# Mutations in a minibinder against a DUF6438 domain-containing protein

The binder covered a β-sheet face and the adjoining loops of a DUF6438 domain-containing protein from Sphingomonadaceae. This surface mixed acidic and basic side chains with nonpolar patches, and the 63-residue minibinder met it mainly through its fourth helix. All structures and changes in binding were predicted computationally, and none was confirmed by measurement.

Target sequence: MNIVMHALLIATAAAATPARPTPERIVYETGPCFGFCPAYRVTVSSTGQGVFEGGRFTAVKGRRAFRVTPAQFAAFRAALQPERPIGKRLLGGDAGCQSMATDQITVDVRWIGGAGRPSYLSAYFGCDMDRNAILFRRLRTAPQALPIAGFIGDPHRPK

Starting binder sequence: SDFFDSLEDAPLAFFRRNGFTREEIAEIAGFSPEQAARFSDYQLAHEAYRRLRNELWYEREAA

The two are predicted to dock like this:
Amino acid sequence: MNIVMHALLIATAAAATPARPTPERIVYETGPCFGFCPAYRVTVSSTGQGVFEGGRFTAVKGRRAFRVTPAQFAAFRAALQPERPIGKRLLGGDAGCQSMATDQITVDVRWIGGAGRPSYLSAYFGCDMDRNAILFRRLRTAPQALPIAGFIGDPHRPK
Amino acid sequence: SDFFDSLEDAPLAFFRRNGFTREEIAEIAGFSPEQAARFSDYQLAHEAYRRLRNELWYEREAA
């Protein structure tokens, strides 16, 4: 090994700066059921941005921007984290449900950005309801961590 | 914004406009014909549309 090889190792290499992860966002979406189930999507970011998109049976229709505190985002993220899959998980008819109730809601959750890989969970609440009771309770209650109760409104209002 | 992020209030009209049968909508939603038979067209289309949108998003972003 000679001095020429040491000099070549000192030569400047163009260093590509690693891309920083985008801020973490969580998208929570629920759809219709038989009855007065609010259908909406809510998107929240770790930077404190929130967007509510209301549809059938919500008090707010269409898009409404709002602020999310760091504590609210952390609580929402923590409420969903036990159910976050590696990759995607689809719980429905094709997941081999042994019993299935009809006309229940579905909850979809997308985890986007941050340091981790994207994740997608889709859960039909009619699938094996006794077996999946904990999963469905976690998904049903997770939005309570966010300041959106007024946007969702009372699901039993007839008008 | 792109198709994958839209919230669609008329998924049934979307599928009908694009020539999908009820059986094809059920397949997209991930239900067997027997399971799908108990759903209204409205709910079945909503399940299918949301799943189609979100699976296409996932395949693009995670590939």

Each variant was built from and compared with the parent sequence, meaning the best design up to that point. Mutated positions always belong to the binder.

## Leucine 12 to glutamine

Leu12, in the first helix, made no lasting contact with the target. In the calculations, leucine 12 to glutamine appeared to boost binding, and the variant became the parent sequence. Gln12 also stayed off the target, while binder Arg51 lost its salt bridge to target Asp94. The contacts did not explain the gain.

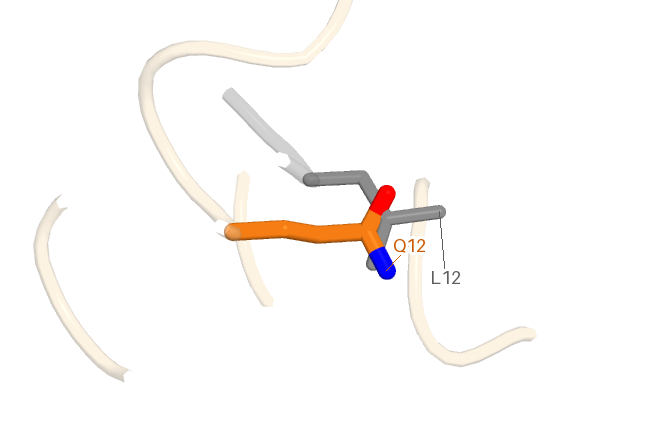
Leucine 12 to glutamine, with the old side chain in gray and the new in orange; target residues, blue in these close-ups, are too distant to appear here. The close-ups each come from a single predicted structure, whose polar contacts are dashed; the description keeps to bonds found in a majority of the models.

## Arginine 50 to tyrosine

Arg50, in the fourth helix, lay against target Glu29, Thr106 and Asp108, with a salt bridge to Asp108 and a hydrogen bond to Ser122. For predicted binding, arginine 50 to tyrosine was highly detrimental, and the mutation was dropped. The variant could not be reliably placed on the target. This acidic site probably needed a positive charge, which tyrosine could not supply.

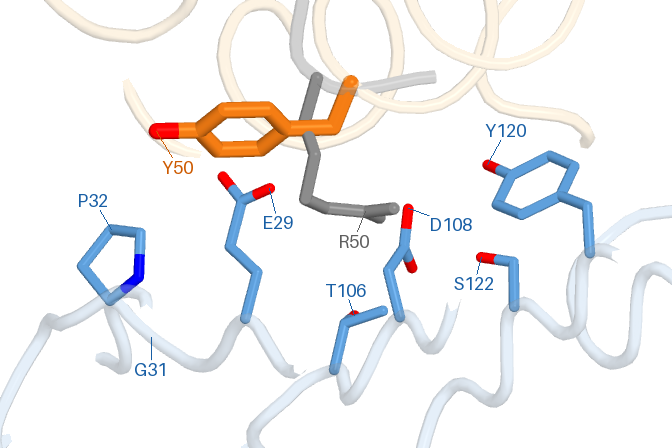
Arginine 50 to tyrosine, overlaid on the parent pose, with target Glu29, Thr106, Asp108 and Ser122.

## Glutamine 35 to tryptophan, glutamine 43 to methionine and glutamate 47 to arginine

Gln35, in the third helix, touched target Met100. In the fourth helix, Gln43 hydrogen-bonded to the backbone of target Gln104, and Glu47 to target Thr106. When placed in the parent sequence, these mutations shifted predicted binding favorably, and all were carried forward.

The binder changed position, with Trp35 against target Met100 and Thr102, Met43 against target Pro32, Cys33 and Asp103, and Arg47 hydrogen-bonded to the backbone of target Gly92. Added nonpolar contact or the charge reversal may have helped, but their effects could not be separated.

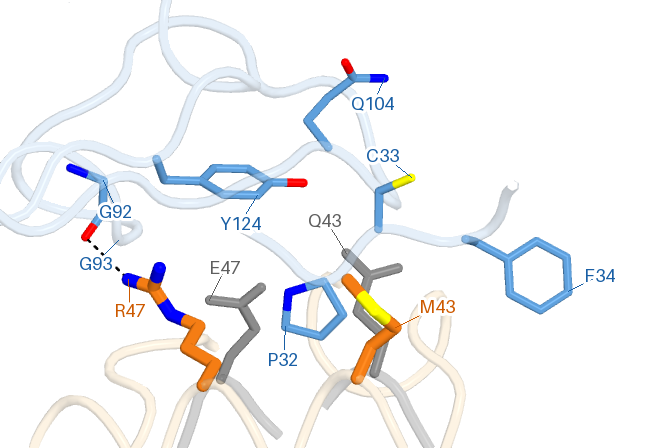
Glutamine 43 to methionine and glutamate 47 to arginine, with target Pro32, Cys33, Gly92 and Gln104.

## Phenylalanine 20 to alanine, phenylalanine 31 to leucine and leucine 52 to valine

Phe31, in a loop, rested on target Gly93 and Met100, whereas Phe20 and Leu52 had no persistent target contacts. The variant was predicted to bind far less tightly than the parent sequence and was discarded. No dependable complex emerged. Each mutation shrank a hydrophobic side chain, which could have weakened either the interface or the binder's own fold.

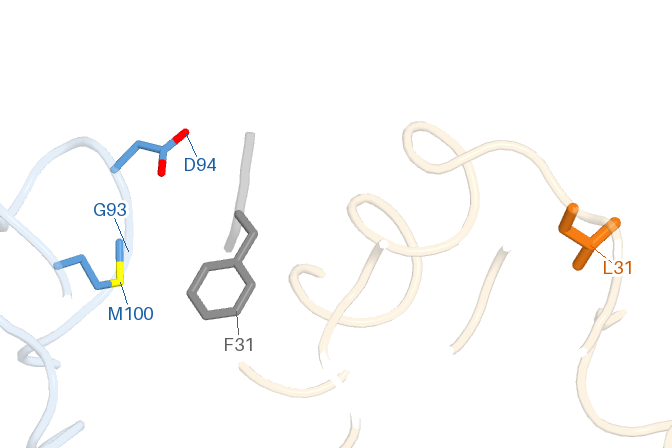
Phenylalanine 31 to leucine, overlaid on the parent pose, with target Gly93, Asp94 and Met100.

## Phenylalanine 3 to leucine and serine 6 to glutamine

In the N-terminal loop, Phe3 lay across target Glu29, Tyr40, Arg41 and Glu53, and Ser6 grazed target Gly55. Modeling suggested that the binder lost much of its affinity with these mutations, so neither was kept. Its position on the target became uncertain. Leucine may have covered this patch less well than a flat ring, although Gln6 could also have been responsible.

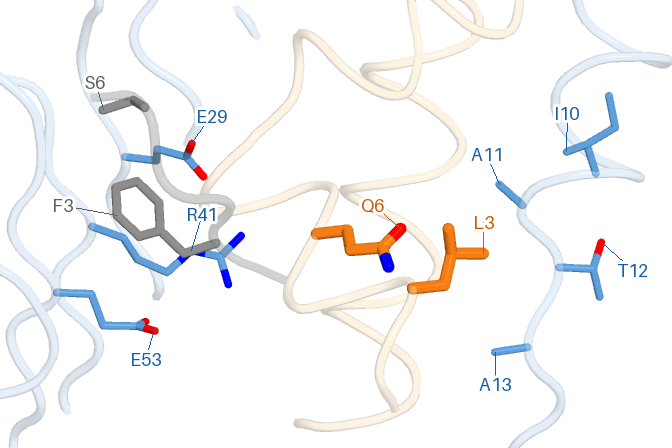
Phenylalanine 3 to leucine and serine 6 to glutamine, overlaid on the parent pose, with target residues including Glu29, Arg41 and Glu53.

## Aspartate 2 to glutamate, phenylalanine 20 to glutamine and serine 40 to leucine

Among these loop residues, Asp2 formed salt bridges with target Arg41 and Arg110, Ser40 brushed target Phe34, and Phe20 had no stable partner on the target. By the model's reckoning, the variant was a much weaker binder than the parent sequence, which was retained. No trustworthy binding mode was found. Glu2 preserved the charge, and Phe20 had now been replaced in two unfavorable variants, hinting at a structural role without establishing one.

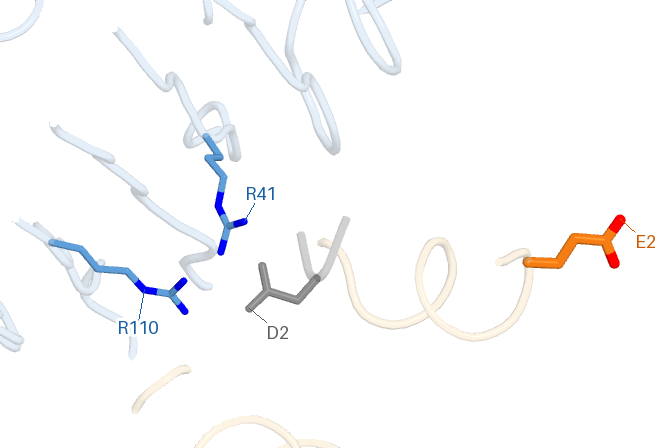
Aspartate 2 to glutamate, overlaid on the parent pose, with target Arg41 and Arg110.

## Leucine 7 to phenylalanine, arginine 50 to glutamine and glutamate 55 to alanine

Leu7 made no consistent target contact. Arg50 formed salt bridges with target Glu29 and Asp108 and hydrogen bonds to the nearby backbone, while Glu55 paired with target Lys88 and hydrogen-bonded to target Tyr120. In the calculations, the combination appeared to compromise binding severely, and it was rejected.

Phe7 reached target Gly55, Gln50 hydrogen-bonded to target Asp108 and the Thr106 backbone, and Ala55 only skimmed target Tyr120. The lost salt bridges were a likely cause, consistent with the earlier result for a neutral residue at position 50.

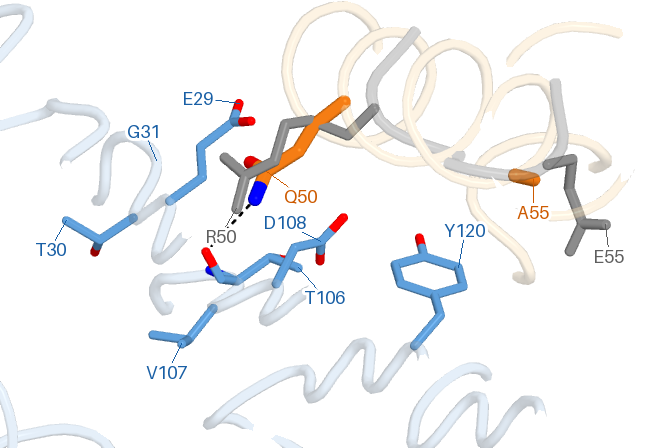
Arginine 50 to glutamine and glutamate 55 to alanine, with target Glu29, Thr106, Asp108 and Tyr120.

## Arginine 53 to leucine and alanine 62 to phenylalanine

Arg53, in the fourth helix, formed a salt bridge with target Glu29 but also sat near the like-charged target Arg41. Ala62 lightly touched target Pro118. For modeled binding, the pair was strongly detrimental and was not retained. The complex could not be modeled with confidence. Losing the salt bridge may have outweighed any relief from repulsion, or Phe62 may have been too bulky.

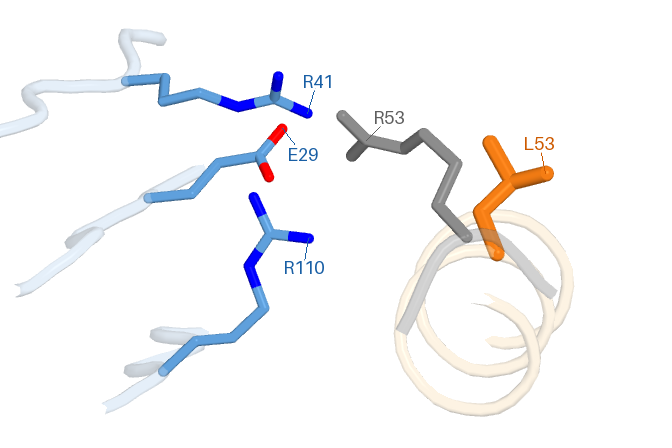
Arginine 53 to leucine, with target Glu29, Arg41 and Arg110.

## Glutamate 24 to asparagine

Glu24, in the second helix, had no sustained contact with the target. When placed in the parent sequence, glutamate 24 to asparagine left predicted binding about where it was, and it was not adopted. Asn24 likewise found no partner, and although a few contacts shifted elsewhere, this charge seemed to matter little.

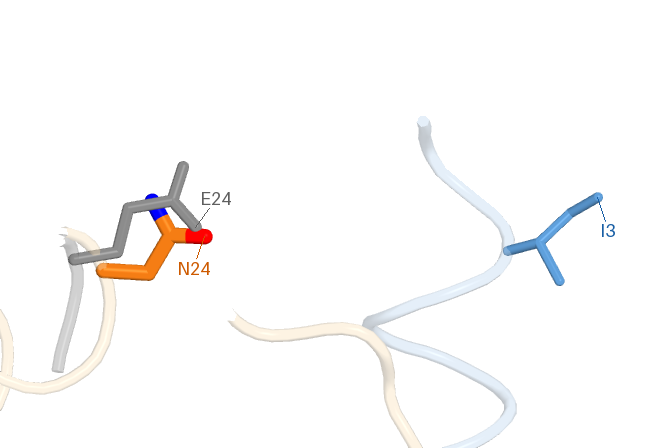
Glutamate 24 to asparagine, with target Ile3.

## Phenylalanine 4 to alanine and tryptophan 35 to glutamine

Phe4 did not regularly touch the target, while Trp35 lay against target Met100 and Thr102. The variant was predicted to bind more tightly than the parent sequence and replaced it.

Ala4 remained off the target, and the restored Gln35 touched only target Met100. Binder Phe39 regained contact with that methionine, and binder Arg38 gained a hydrogen bond to its backbone. The smaller residue at position 35 may have let these neighbors settle, though Ala4 could also have contributed.

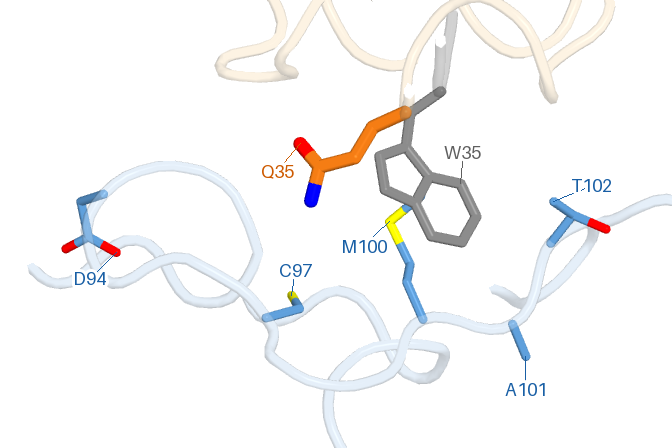
Tryptophan 35 to glutamine, with target Asp94, Met100 and Thr102.

## Leucine 7 to glutamine, isoleucine 28 to serine and phenylalanine 39 to leucine

Leu7 grazed target Gly55, and Ile28, in the second helix, stayed clear of the target. Phe39, in a loop, spanned target Met100, Thr102 and Tyr124. Modeling suggested that the binder lost affinity with these mutations, and they were set aside.

Gln7 made only glancing contacts, Ser28 made no lasting ones, and Leu39 reached only target Met100. Reduced coverage of this patch was a plausible cause, as was poorer internal packing around Ser28.

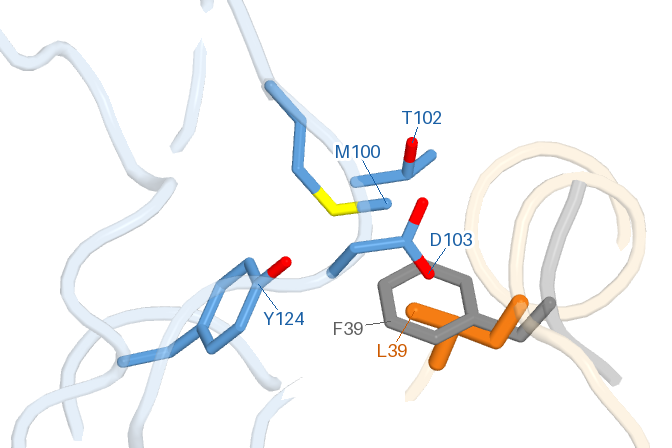
Phenylalanine 39 to leucine, with target Met100, Thr102 and Tyr124.

## Aspartate 5 to serine and arginine 47 to lysine

Asp5 had no regular target partner, and Arg47 hydrogen-bonded to the backbone of target Gly92. By the model's reckoning, the variant was a stronger binder, and it became the parent sequence.

Ser5 stayed off the target, while Lys47 hydrogen-bonded to target Thr106 and lay along target Tyr124. Binder Arg50 also regained close packing with target Asp108. The slimmer lysine may have fitted better here, but its effect was not isolated from that of Ser5.

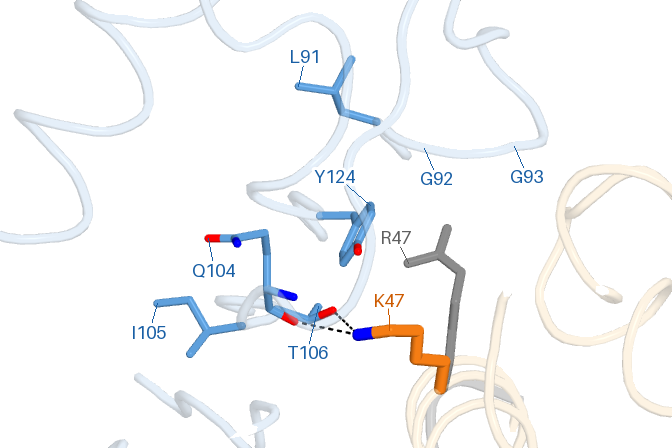
Arginine 47 to lysine, with target Gly92, Thr106 and Tyr124.

## Arginine 38 to aspartate and tyrosine 58 to arginine

Arg38, in the third helix, contacted target Met100 and Thr102 and hydrogen-bonded to the Met100 backbone. Tyr58, in the fourth, rested against target Gly87, Lys88 and Tyr120. In the calculations, these mutations appeared to compromise binding greatly, and both were dropped. No reliable arrangement of the complex was obtained. Aspartate could not donate the hydrogen bond, and Arg58 would have brought a positive charge near target Lys88; either might explain the loss.

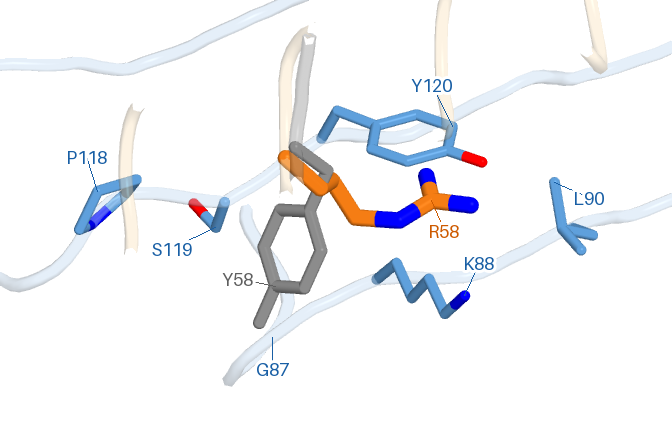
Tyrosine 58 to arginine, overlaid on the parent pose, with target Gly87, Lys88 and Tyr120.

## Glutamine 35 to methionine and arginine 53 to tyrosine

Gln35 touched target Met100, and Arg53 paired with target Glu29 near target Arg41 and Arg110. For predicted binding, the combination was highly detrimental and was not kept.

Met35 preserved the contact with target Met100. Tyr53 leaned on target Arg110 without pairing with Glu29, and binder Asp2 lost its salt bridge to target Arg41. As with leucine at position 53, disruption of this charge network was a likely explanation, though neither mutation was tested alone.

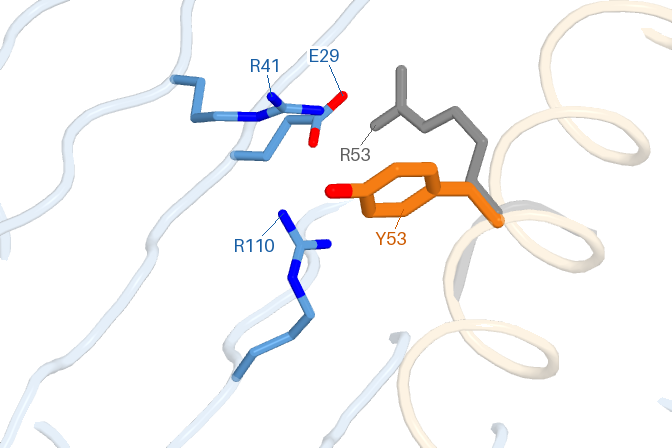
Arginine 53 to tyrosine, with target Glu29, Arg41 and Arg110.

## Phenylalanine 3 to tryptophan and asparagine 54 to aspartate

Phe3 covered target Glu29, Ala39, Tyr40, Arg41 and Glu53. Asn54, in the fourth helix, hydrogen-bonded to target Asp108 and Arg110 and touched target Tyr120. When placed in the parent sequence, the mutations shifted predicted binding very unfavorably and were rejected.

Trp3 no longer reached target Glu29 or Ala39. Asp54 lost the hydrogen bonds and put a negative charge near target Glu29 and Asp108. Repulsion and a poorer ring fit could both have contributed.

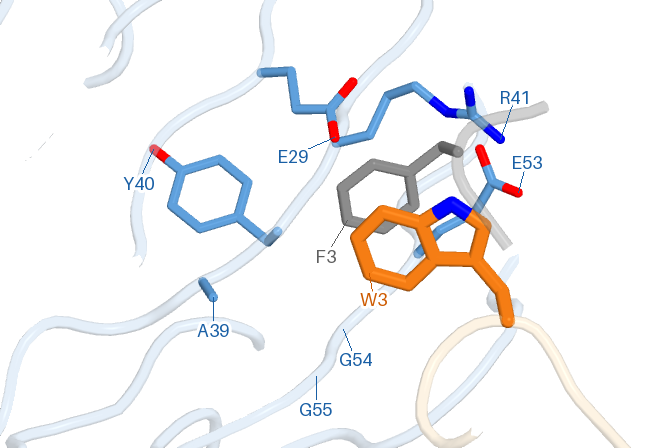
Phenylalanine 3 to tryptophan, with the parent binder overlaid on the new pose, beside target Glu29, Tyr40, Arg41 and Glu53.

## Serine 1 to asparagine, lysine 47 to isoleucine and asparagine 54 to valine

Ser1 brushed target Glu53. Lys47 contacted target Thr106 and Tyr124, and Asn54 bridged target Asp108 and Arg110. The variant was predicted to bind less tightly than the parent sequence, which was retained.

Asn1 gained a hydrogen bond to target Glu53. Ile47 still touched target Tyr124, and Val54 sat against target Asp108, Arg110 and Tyr120, but neither side chain could hydrogen-bond. Nonpolar contact apparently did not compensate on this polar surface.

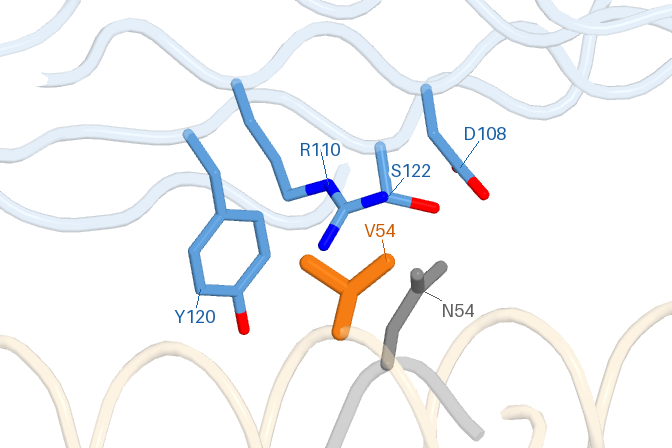
Asparagine 54 to valine, with target Asp108, Arg110, Tyr120 and Ser122.

## The resulting binder and the preferences of the target

The best design was the variant that introduced Ser5 and Lys47. It also differed from the start by Ala4, Gln12 and Met43. Its interface was modeled with confidence, and it was predicted to bind far better than the starting binder.

Final binder sequence: SDFASSLEDAPQAFFRRNGFTREEIAEIAGFSPEQAARFSDYMLAHKAYRRLRNELWYEREAA

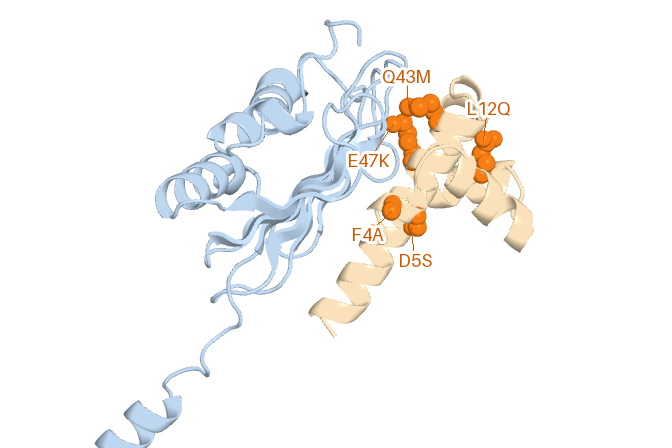
The final complex, with the target in pale blue, the binder in pale orange and side chains that differ from the start as orange spheres.

The predictions favored a fourth helix that matched the charges on the target's sheet. Binder Arg50 paired with target Glu29 and Asp108, Arg53 with target Glu29, and Glu55 with target Lys88, while the neutral amide of Asn54 linked target Asp108 and Arg110. The best design also placed lysine at position 47 to reach target Thr106 and Tyr124, and methionine at position 43 against target Pro32.

Around this polar center, the predictions favored retaining the binder's aromatic side chains: Phe3 over target Tyr40 and Arg41, Phe31 and Phe39 at target Met100 and Tyr124, and Tyr58 beside target Lys88 and Tyr120. Binder Asp2 and Arg38 added polar anchors at target Arg41 and the Met100 backbone, and tryptophan was unnecessary at position 35.

The predictions argued against neutral residues at positions 50 and 53, an acidic or nonpolar residue at position 54, resizing the interface phenylalanines, and replacing Phe20. Of these, only position 50 was mutated alone, so the other preferences remained inferences from combined mutations.